# Antibody Fv design against a type II toxin-antitoxin system RelE/ParE family toxin

Target sequence: MIRSFANKQTKNVFLGIREKTVPDHLVTRARAKLDRINYAKELRDLNTPTGNRLERLVGVREERYSIRVSRGWRICFTWKDGDALNVDLNNHYK

Starting Fv, numbered sequentially along each chain: VH: QVQLQQSGPELEKPGASVKISCKASGYIFIIYYMNWVKQSHGKSLEWIGLIDPDDDETSYNQKFRGKATLTVDKSSSTAYMDLLSLTSEDSAVYFCARADLYNESLDYWGSGTPVTVSS VL: DIELTQSPAIMSASPGEKVTMTCSASSSIVNVHWYQQKSGTSPKRWIYDTSNLASGVPGRFSGSGSGNSYSLTISSVEAEDDATYYCQQNYKAPVTFGSGTKVEIK

The predicted pose of the binder on its target:
């Protein structure tokens, strides 16, 4: 279950509140990915579907992961005890 | 109404190449992955790969690397598959299929393109 | 690659009978999807995420399973159910399908 967001942009996308900082065609895909994170009971649930390209982020102390939305757009989150924390839809990886 | 309209049957000689098209309508093309699937003589289905129409990124079954090349034309909402260096083992029906946004199951399939490679 | 083994390969049934077919995965996965294909046509999504019926699929169909073992059940077969049913996994690349179970209605 998602317990916290890194920013208002990600929270607004998840809640279906209009967010002009994210391209409209990406909002639809990103909401689907956020819903899957919120529904996941175990981290391995996010291996499915394969298009998530679930990977663990290196160089950070916490157990942090990302899944793919599109080229350059990912959702990053910390996984702790069945919950997703600090969930961040971002465009930092080009 | 979601539709995937595939190009018609192909009859080719060994060593030739063929380009199969899959024209999508009834949805926003760049949102969903497009998959390609091979079905040999009414038997097993084999996943060839997929393409993300948003950014042209592909993922291939290793078995089909060097055999198949997936591309898209966003302006015409059309996906393409090129099959190279045809052999009789490439004789099959080839489907395009759209991945469901949530679970990536194949929610809509094209009509199929039969490819026959004469021996 | 994750191999999906379907059983039986072929079965016959009379209208009104209950049929069950299985899909066994070579390693533990999370879900399977099922497709129905009638002779000479494209596959159709039939069941997704193990147990959810696709739009328009009759309520006599059900899916179940977890881990390595999944099944599709038709509670009371009808003539229109004459088809081949394929399972699919998309837990680990490459995406793979089972070899199919052909259901023949007498």
């Amino acid at each position: 279950m998602i317990r916290s967001f890194a920013n208002k942009q990600t929270k607004n996308v998840f809640l279906g509140i209009r967010e002009k900082t994210v391209p409209d065609h990406l909002v639809t895909r990103a909401r689907a990915k956020l819903d899957r994170i919120n529904y996941a009971k175990e981290l391995r649930d996010l291996n499915t579907p394969t298009g998530n390209r679930l990977e663990r982020l290196v160089g950070v102390r916490e157990e942090r992961y990302s899944i793919r939305v599109s080229r350059g757009w990912r959702i990053c989150f910390t996984w702790k005890d069945g919950d997703a924390l600090n969930v961040d839809l971002n465009n930092h990886y080009k | 109404q979601v539709q995937l309209q595939q190009s018609g049957p192909e009859l080719e000689k060994p060593g030739a190449s063929v380009k199969i098209s899959c024209k999508a309508s009834g949805y926003i093309f760049i949102i969903y992955y497009m998959n390609w699937v091979k079905q040999s003589h009414g038997k097993s289905l084999e996943w060839i790969g997929l393409i993300d129409p948003d950014d042209d990124e592909t993922s291939y079954n290793q078995k089909f690397r060097g055999k198949a090349t997936l591309t898209v034309d966003k302006s015409s909402s059309t996906a393409y598959m090129d099959l190279l260096s045809l052999t009789s083992e490439d004789s099959a029906v080839y489907f395009c299929a759209r991945a469901d946004l949530y679970n990536e199951s194949l929610d809509y399939w094209g009509s199929g393109t039969p490819v026959t490679v004469s021996s | 690659d994750i191999e999906l083994t379907q059983s039986p390969a072929i079965m016959s049934a009379s209208p009104g009978e209950k049929v069950t077919m299985t899909c066994s995965a070579s390693s533990s996965i999370v879900n399977v999807h099922w497709y129905q294909q009638k002779s000479g046509t494209s596959p159709k999504r039939w069941i997704y995420d193990t147990s959810n019926l696709a739009s328009g699929v009759p309520g006599r169909f059900s899916g179940s399973g977890s881990g390595n073992s999944y099944s599709l059940t038709i509670s009371s077969v009808e003539a229109e159910d004459d088809a081949t049913y394929y399972c699919q996994q998309n837990y680990k690349a490459p995406v793979t399908f089972g070899s199919g179970t052909k259901v023949e209605i007498k």

All complexes described here were modelled, and every binding outcome is a prediction drawn from them rather than a measurement.

## 1. Heavy-chain Y33P/E104Q

Heavy-chain Y33P/E104Q ranked worse than the starting baseline. In CDR-H1, Y33 had rested against target R29 and hydrogen-bonded to R68, whereas proline only grazed R29. In CDR-H3, E104 had formed a salt bridge with target K33 and contacted P49 and the G51 backbone; neutral glutamine only lay against G51. Either mutation could have been responsible, and neither was kept.

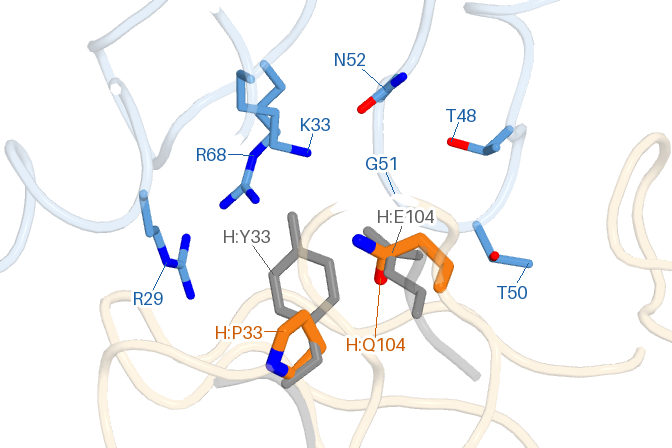
Heavy-chain Y33P/E104Q near target R29, K33, G51 and R68, with old side chains in gray, new ones in orange and target residues in blue. Each close-up shows one of several predicted models, with close polar atoms joined by dashes; some don't hold up in repeat predictions, and the text doesn't count them.

## 2. Heavy-chain Y33F

The calculation favored heavy-chain Y33F, which became the baseline. Removing the hydroxyl ended the hydrogen bond to target R68 and left the ring in light contact with R29, G51 and R68. Meanwhile, heavy-chain E57 gained a salt bridge with target R71. The hydroxyl appeared dispensable, and the gain may have been indirect.

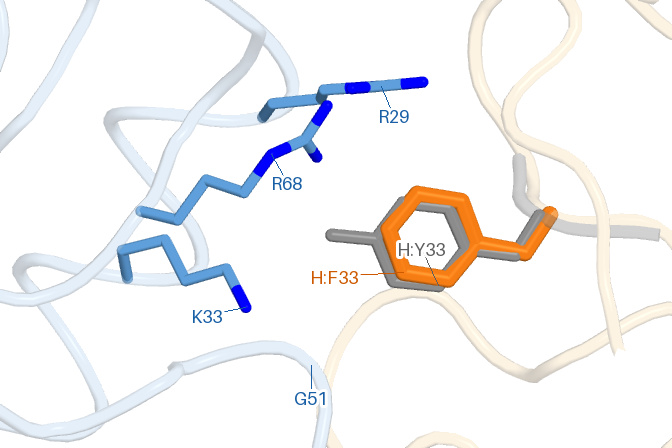
Heavy-chain Y33F with target R29, K33, G51 and R68.

## 3. Heavy-chain E57Q and light-chain V30H

The modelled interaction got much weaker with heavy-chain E57Q and light-chain V30H. In CDR-H2, E57 had formed salt bridges with target R53, R68 and R71; glutamine still reached them, but without a complementary charge. In CDR-L1, V30 had nestled against target R44 and D45, while histidine engaged only D45, adding a hydrogen bond. The two effects could not be separated, and both mutations were dropped.

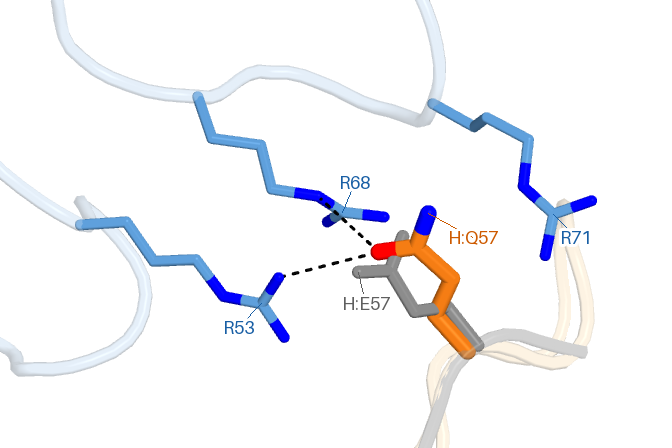
Heavy-chain E57Q with target R53, R68 and R71.

## 4. Heavy-chain D55L and light-chain I29T

Heavy-chain D55L with light-chain I29T was strongly disfavored. D55, in CDR-H2, had paired with target R68 and hydrogen-bonded to the R71 backbone, while I29, in CDR-L1, had only skimmed target R44. The candidate could not be placed reliably on the target, so its contacts were unknown. Losing an acid among arginines was a plausible but unisolated cause.

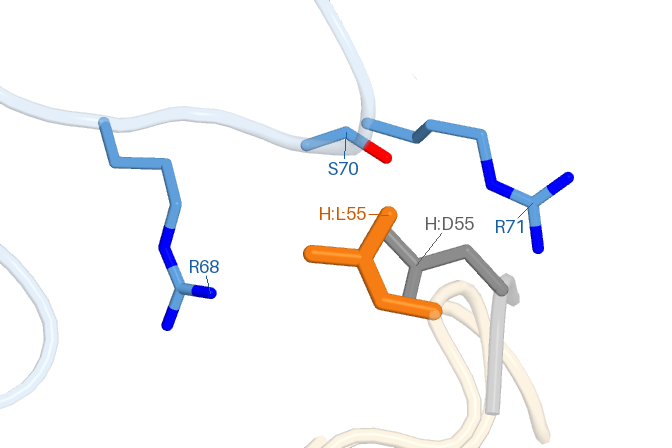
Heavy-chain D55L with target R68, S70 and R71.

## 5. Heavy-chain I30F

Heavy-chain I30F was expected to hurt binding. Both residues at this CDR-H1 position lay against target H25 and made a backbone hydrogen bond to R29, so the contacts did not explain the result. Isoleucine stayed.

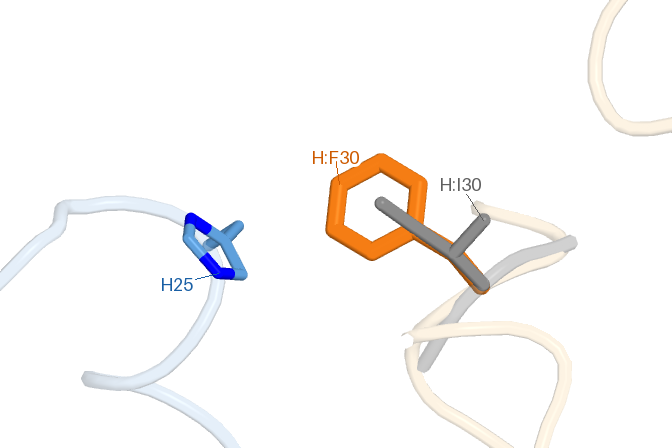
Heavy-chain I30F beside target H25.

## 6. Heavy-chain E104M

Heavy-chain E104M was predicted to diminish binding sharply. Methionine settled against target T48 and G51 but gave up the K33 salt bridge and the hydrogen bond to the G51 backbone. Together with candidate 1, this suggested that the site called for a negative charge, which neither an amide nor a hydrophobic side chain supplied.

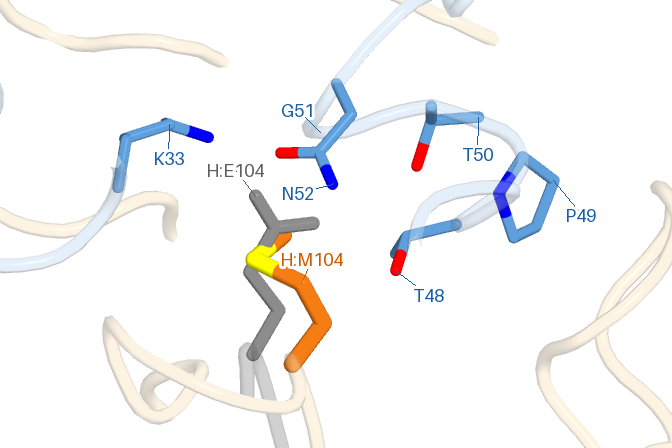
Heavy-chain E104M with target K33, T48, P49 and G51.

## 7. Light-chain Y91Q

Light-chain Y91Q ranked far below the baseline. The CDR-L3 tyrosine had hydrogen-bonded to target R44 and N47 while resting against N47. Glutamine touched N47 and T48 but made neither bond, so polarity alone seemed insufficient.

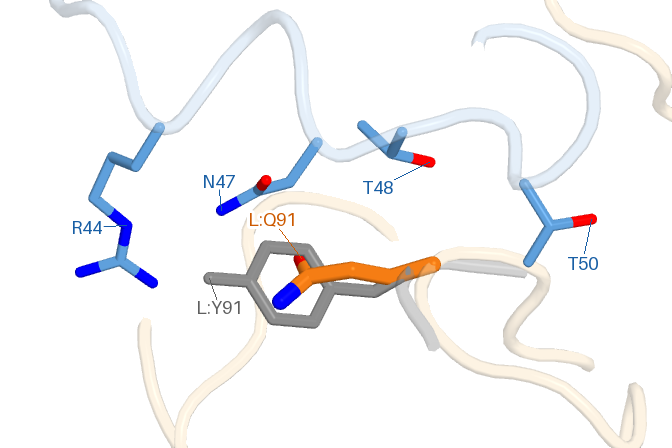
Light-chain Y91Q with target R44, N47, T48 and T50.

## 8. Light-chain Y91S

The calculation disfavored light-chain Y91S. Serine hydrogen-bonded to target T48 instead of R44 and N47, and light-chain S28 and V30 also lost their hold on R44. The hydroxyl probably sat too close to the backbone to stand in for tyrosine's.

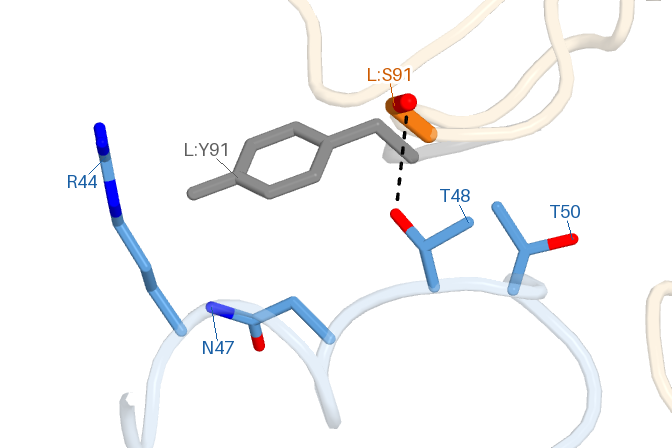
Light-chain Y91S with target R44, N47, T48 and T50.

## 9. Light-chain Y91L

With light-chain Y91L, the modelled interaction got much weaker. Leucine preserved the packing against target N47, but its side chain could not hydrogen-bond. All three replacements loosened the light chain's contact with target R44, suggesting that tyrosine's combination of ring, reach and hydroxyl mattered. Y91 was retained.

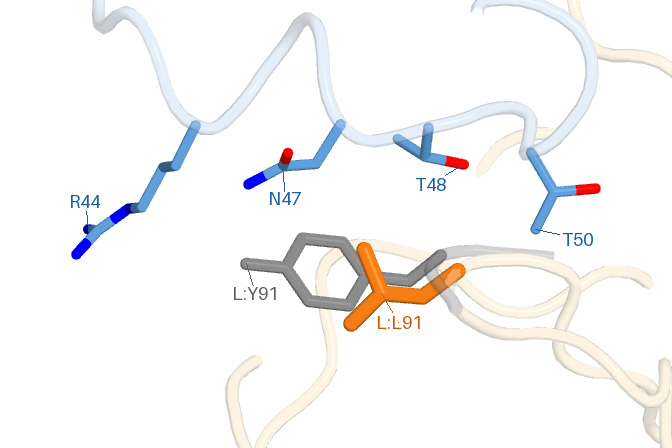
Light-chain Y91L with target R44, N47, T48 and T50.

## 10. Heavy-chain F33P

Heavy-chain F33P was expected to hurt considerably. Proline kept only a faint contact with target R29, losing those with G51 and R68. Heavy-chain L101 and Y102 came away from target A32, and the bridge from heavy-chain E57 to target R71 disappeared. The ring may have supported neighbouring loops, or proline may have strained CDR-H1.

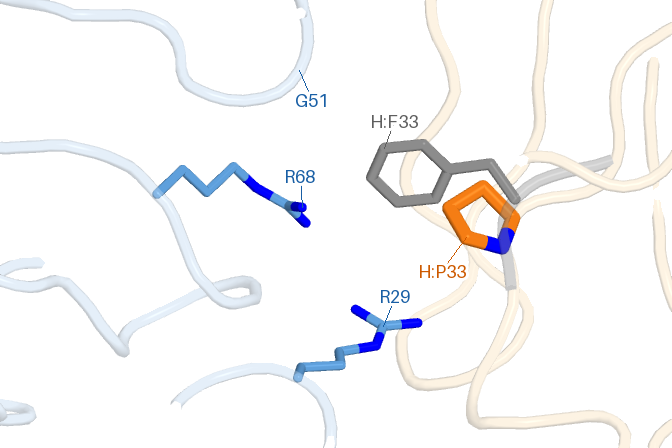
Heavy-chain F33P with target R29, G51 and R68.

## 11. Heavy-chain Y32L and light-chain S28G

Heavy-chain Y32L with light-chain S28G ranked about level with the baseline and was not adopted. In CDR-H1, leucine brushed target R29 just as tyrosine had. In CDR-L1, glycine lost serine's side-chain hydrogen bond to target R44 but kept the backbone one. Neither original side chain looked essential, although opposing effects could have cancelled.

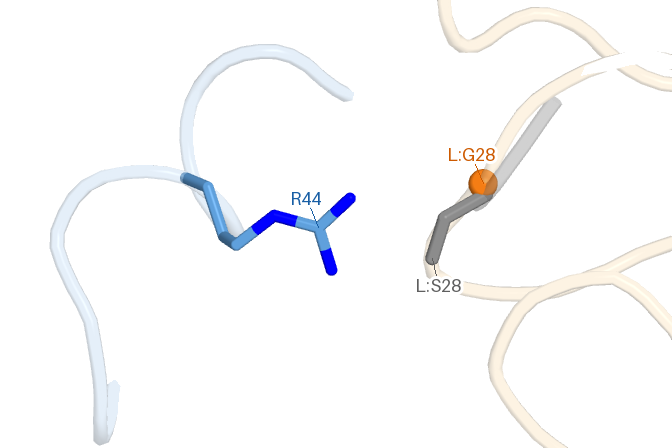
Light-chain S28G beside target R44.

## 12. Heavy-chain D52N/Y102F

Heavy-chain D52N/Y102F was predicted to diminish binding. In CDR-H2, D52 had formed salt bridges with target R29 and R68, whereas asparagine merely grazed S70; heavy-chain D55 also lost its bridge to target R68. In CDR-H3, F102 kept the backbone hydrogen bond to target R36 but lost the packing against A32. The missing charge was the likelier cause, though it was not tested alone.

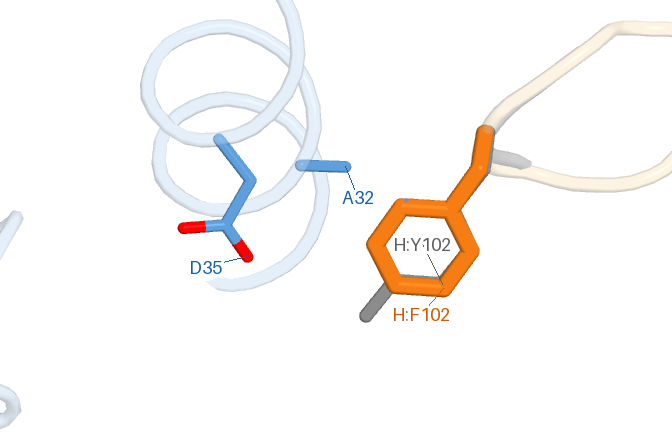
Heavy-chain Y102F with target A32 and D35.

## 13. Light-chain D49L

Light-chain D49L ranked far worse. The CDR-L2 aspartate had made only marginal contact with target R36, and leucine made no persistent target contact. So small a change hardly explained the size of the drop, although longer-range attraction to the arginine may have contributed.

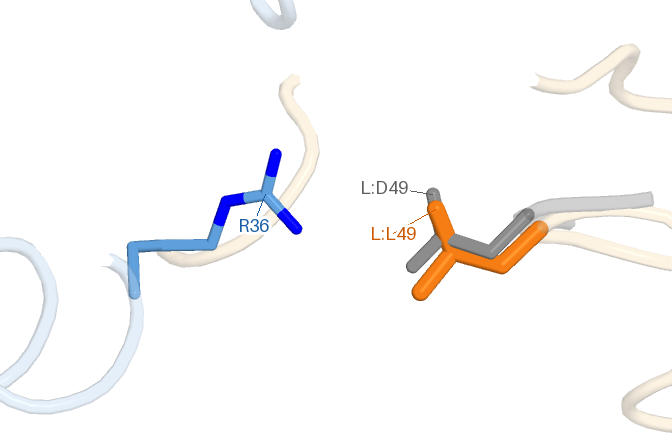
Light-chain D49L near target R36.

## 14. Heavy-chain N103A and light-chain N31D

Heavy-chain N103A with light-chain N31D was predicted to boost binding, and both entered the baseline. In CDR-H3, alanine skimmed target R36 and P49 as asparagine had. In CDR-L1, position 31 shifted its light contact from target T48 to R36. Light-chain D49 gained a salt bridge with R36, and heavy-chain Y102 met target Y39, although packing against target A32 and the heavy-chain E57 bridge to target R71 were lost. Extra negative charge near R36 may have helped, but neither mutation could be credited alone.

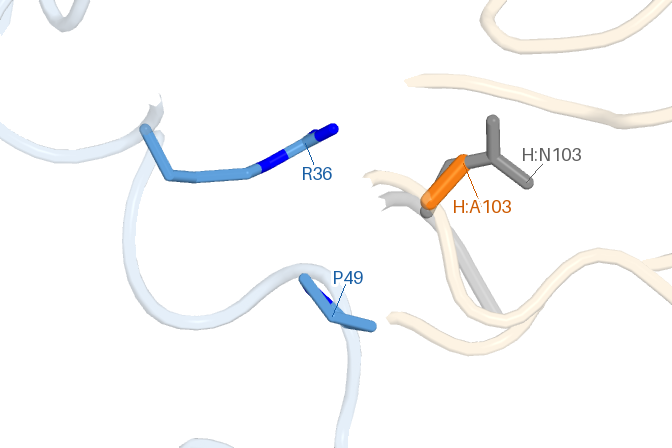
Heavy-chain N103A with target R36 and P49.

## 15. Heavy-chain D54M

The modelled interaction got stronger with heavy-chain D54M, which was carried into the baseline. The CDR-H2 aspartate had touched and hydrogen-bonded to target H25. Methionine traded that bond for packing against both H25 and R29, and heavy-chain I28 also came to rest on H25, while heavy-chain Y102 left target Y39. Unlike the neighbouring acids, D54 had formed no salt bridge, so a flexible nonpolar side chain probably made better use of this surface.

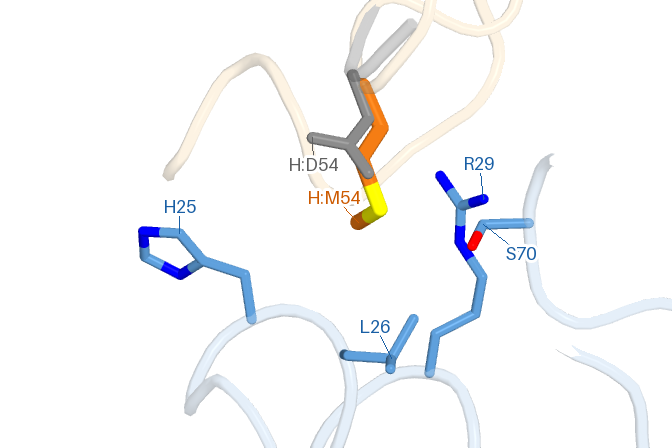
Heavy-chain D54M with target H25, L26, R29 and S70.

## 16. Light-chain V30H

Light-chain V30H, this time alone, was strongly disfavored. Histidine again hydrogen-bonded to target D45 while giving up valine's contact with R44, and light-chain S28 lost its backbone bond to R44. The larger ring seemed to disturb the fit of CDR-L1. This mutation could therefore have accounted for the drop in candidate 3, leaving the cost of heavy-chain E57Q uncertain.

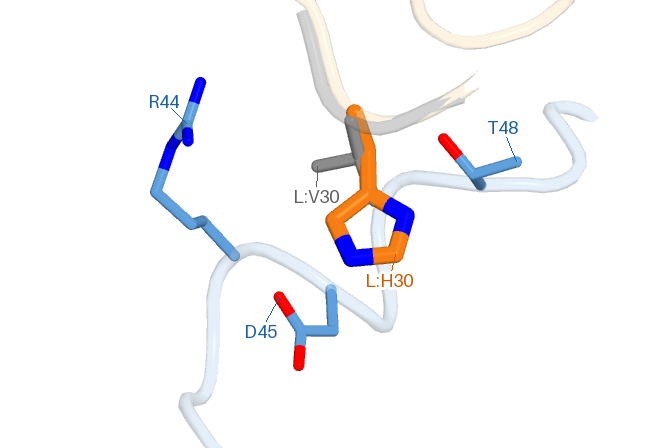
Light-chain V30H with target R44, D45 and T48.

## 17. Heavy-chain I28M

Heavy-chain I28M left predicted binding essentially unchanged and was not kept. Methionine lost the CDR-H1 isoleucine's contact with target H25, while heavy-chain Y102 regained target Y39. Either this edge contact mattered little or the two changes offset each other.

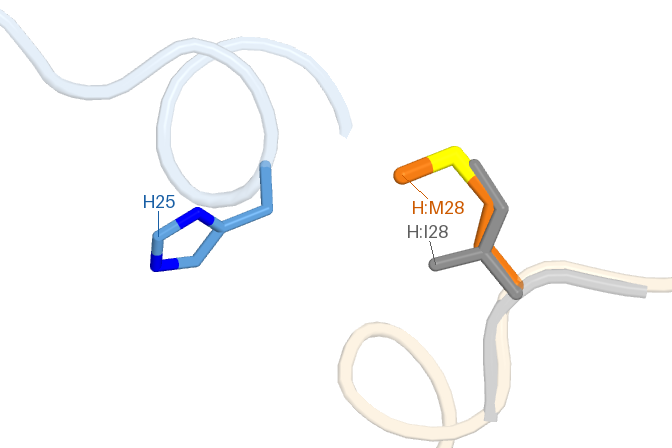
Heavy-chain I28M near target H25.

## The resulting design and the target's preferences

Candidate 15 was the best overall, carrying heavy-chain Y33F/D54M/N103A and light-chain N31D. It ranked far better than the start, and its interface was modelled with confidence.

Final sequence: VH: QVQLQQSGPELEKPGASVKISCKASGYIFIIYFMNWVKQSHGKSLEWIGLIDPMDDETSYNQKFRGKATLTVDKSSSTAYMDLLSLTSEDSAVYFCARADLYAESLDYWGSGTPVTVSS VL: DIELTQSPAIMSASPGEKVTMTCSASSSIVDVHWYQQKSGTSPKRWIYDTSNLASGVPGRFSGSGSGNSYSLTISSVEAEDDATYYCQQNYKAPVTFGSGTKVEIK

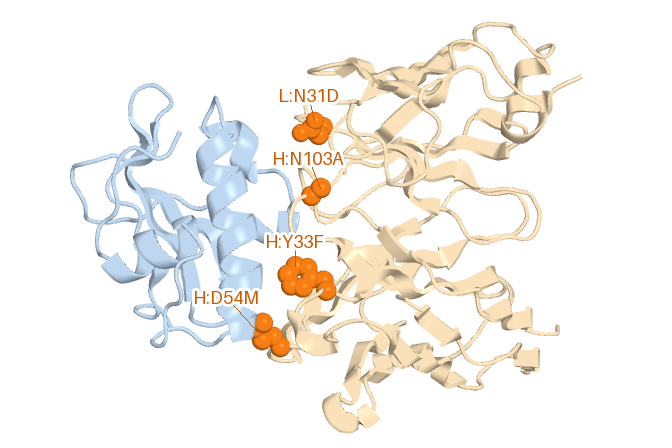
The whole final complex, with the target in pale blue, the binder in pale orange and side chains that differ from the start as orange spheres.

The predictions favored acidic side chains facing the target's basic residues. Heavy-chain D52, D55 and E57 served the cluster of target R29, R53, R68 and R71, heavy-chain E104 paired with target K33, and light-chain D49 paired with target R36. The evidence was most direct for E104 and D49, which were each mutated alone.

Around target H25 and R29, the calculation preferred nonpolar side chains: methionine at heavy-chain 54, phenylalanine at 33, and isoleucine over phenylalanine at 30. Around target R44, D45 and N47, it preferred a compact valine at light-chain 30 and a hydrogen-bonding tyrosine at light-chain 91.

The changes to avoid, by these predictions, were neutralizing the salt-bridging acids, placing proline at heavy-chain 33 or histidine at light-chain 30, and replacing light-chain Y91 with a smaller, non-aromatic residue.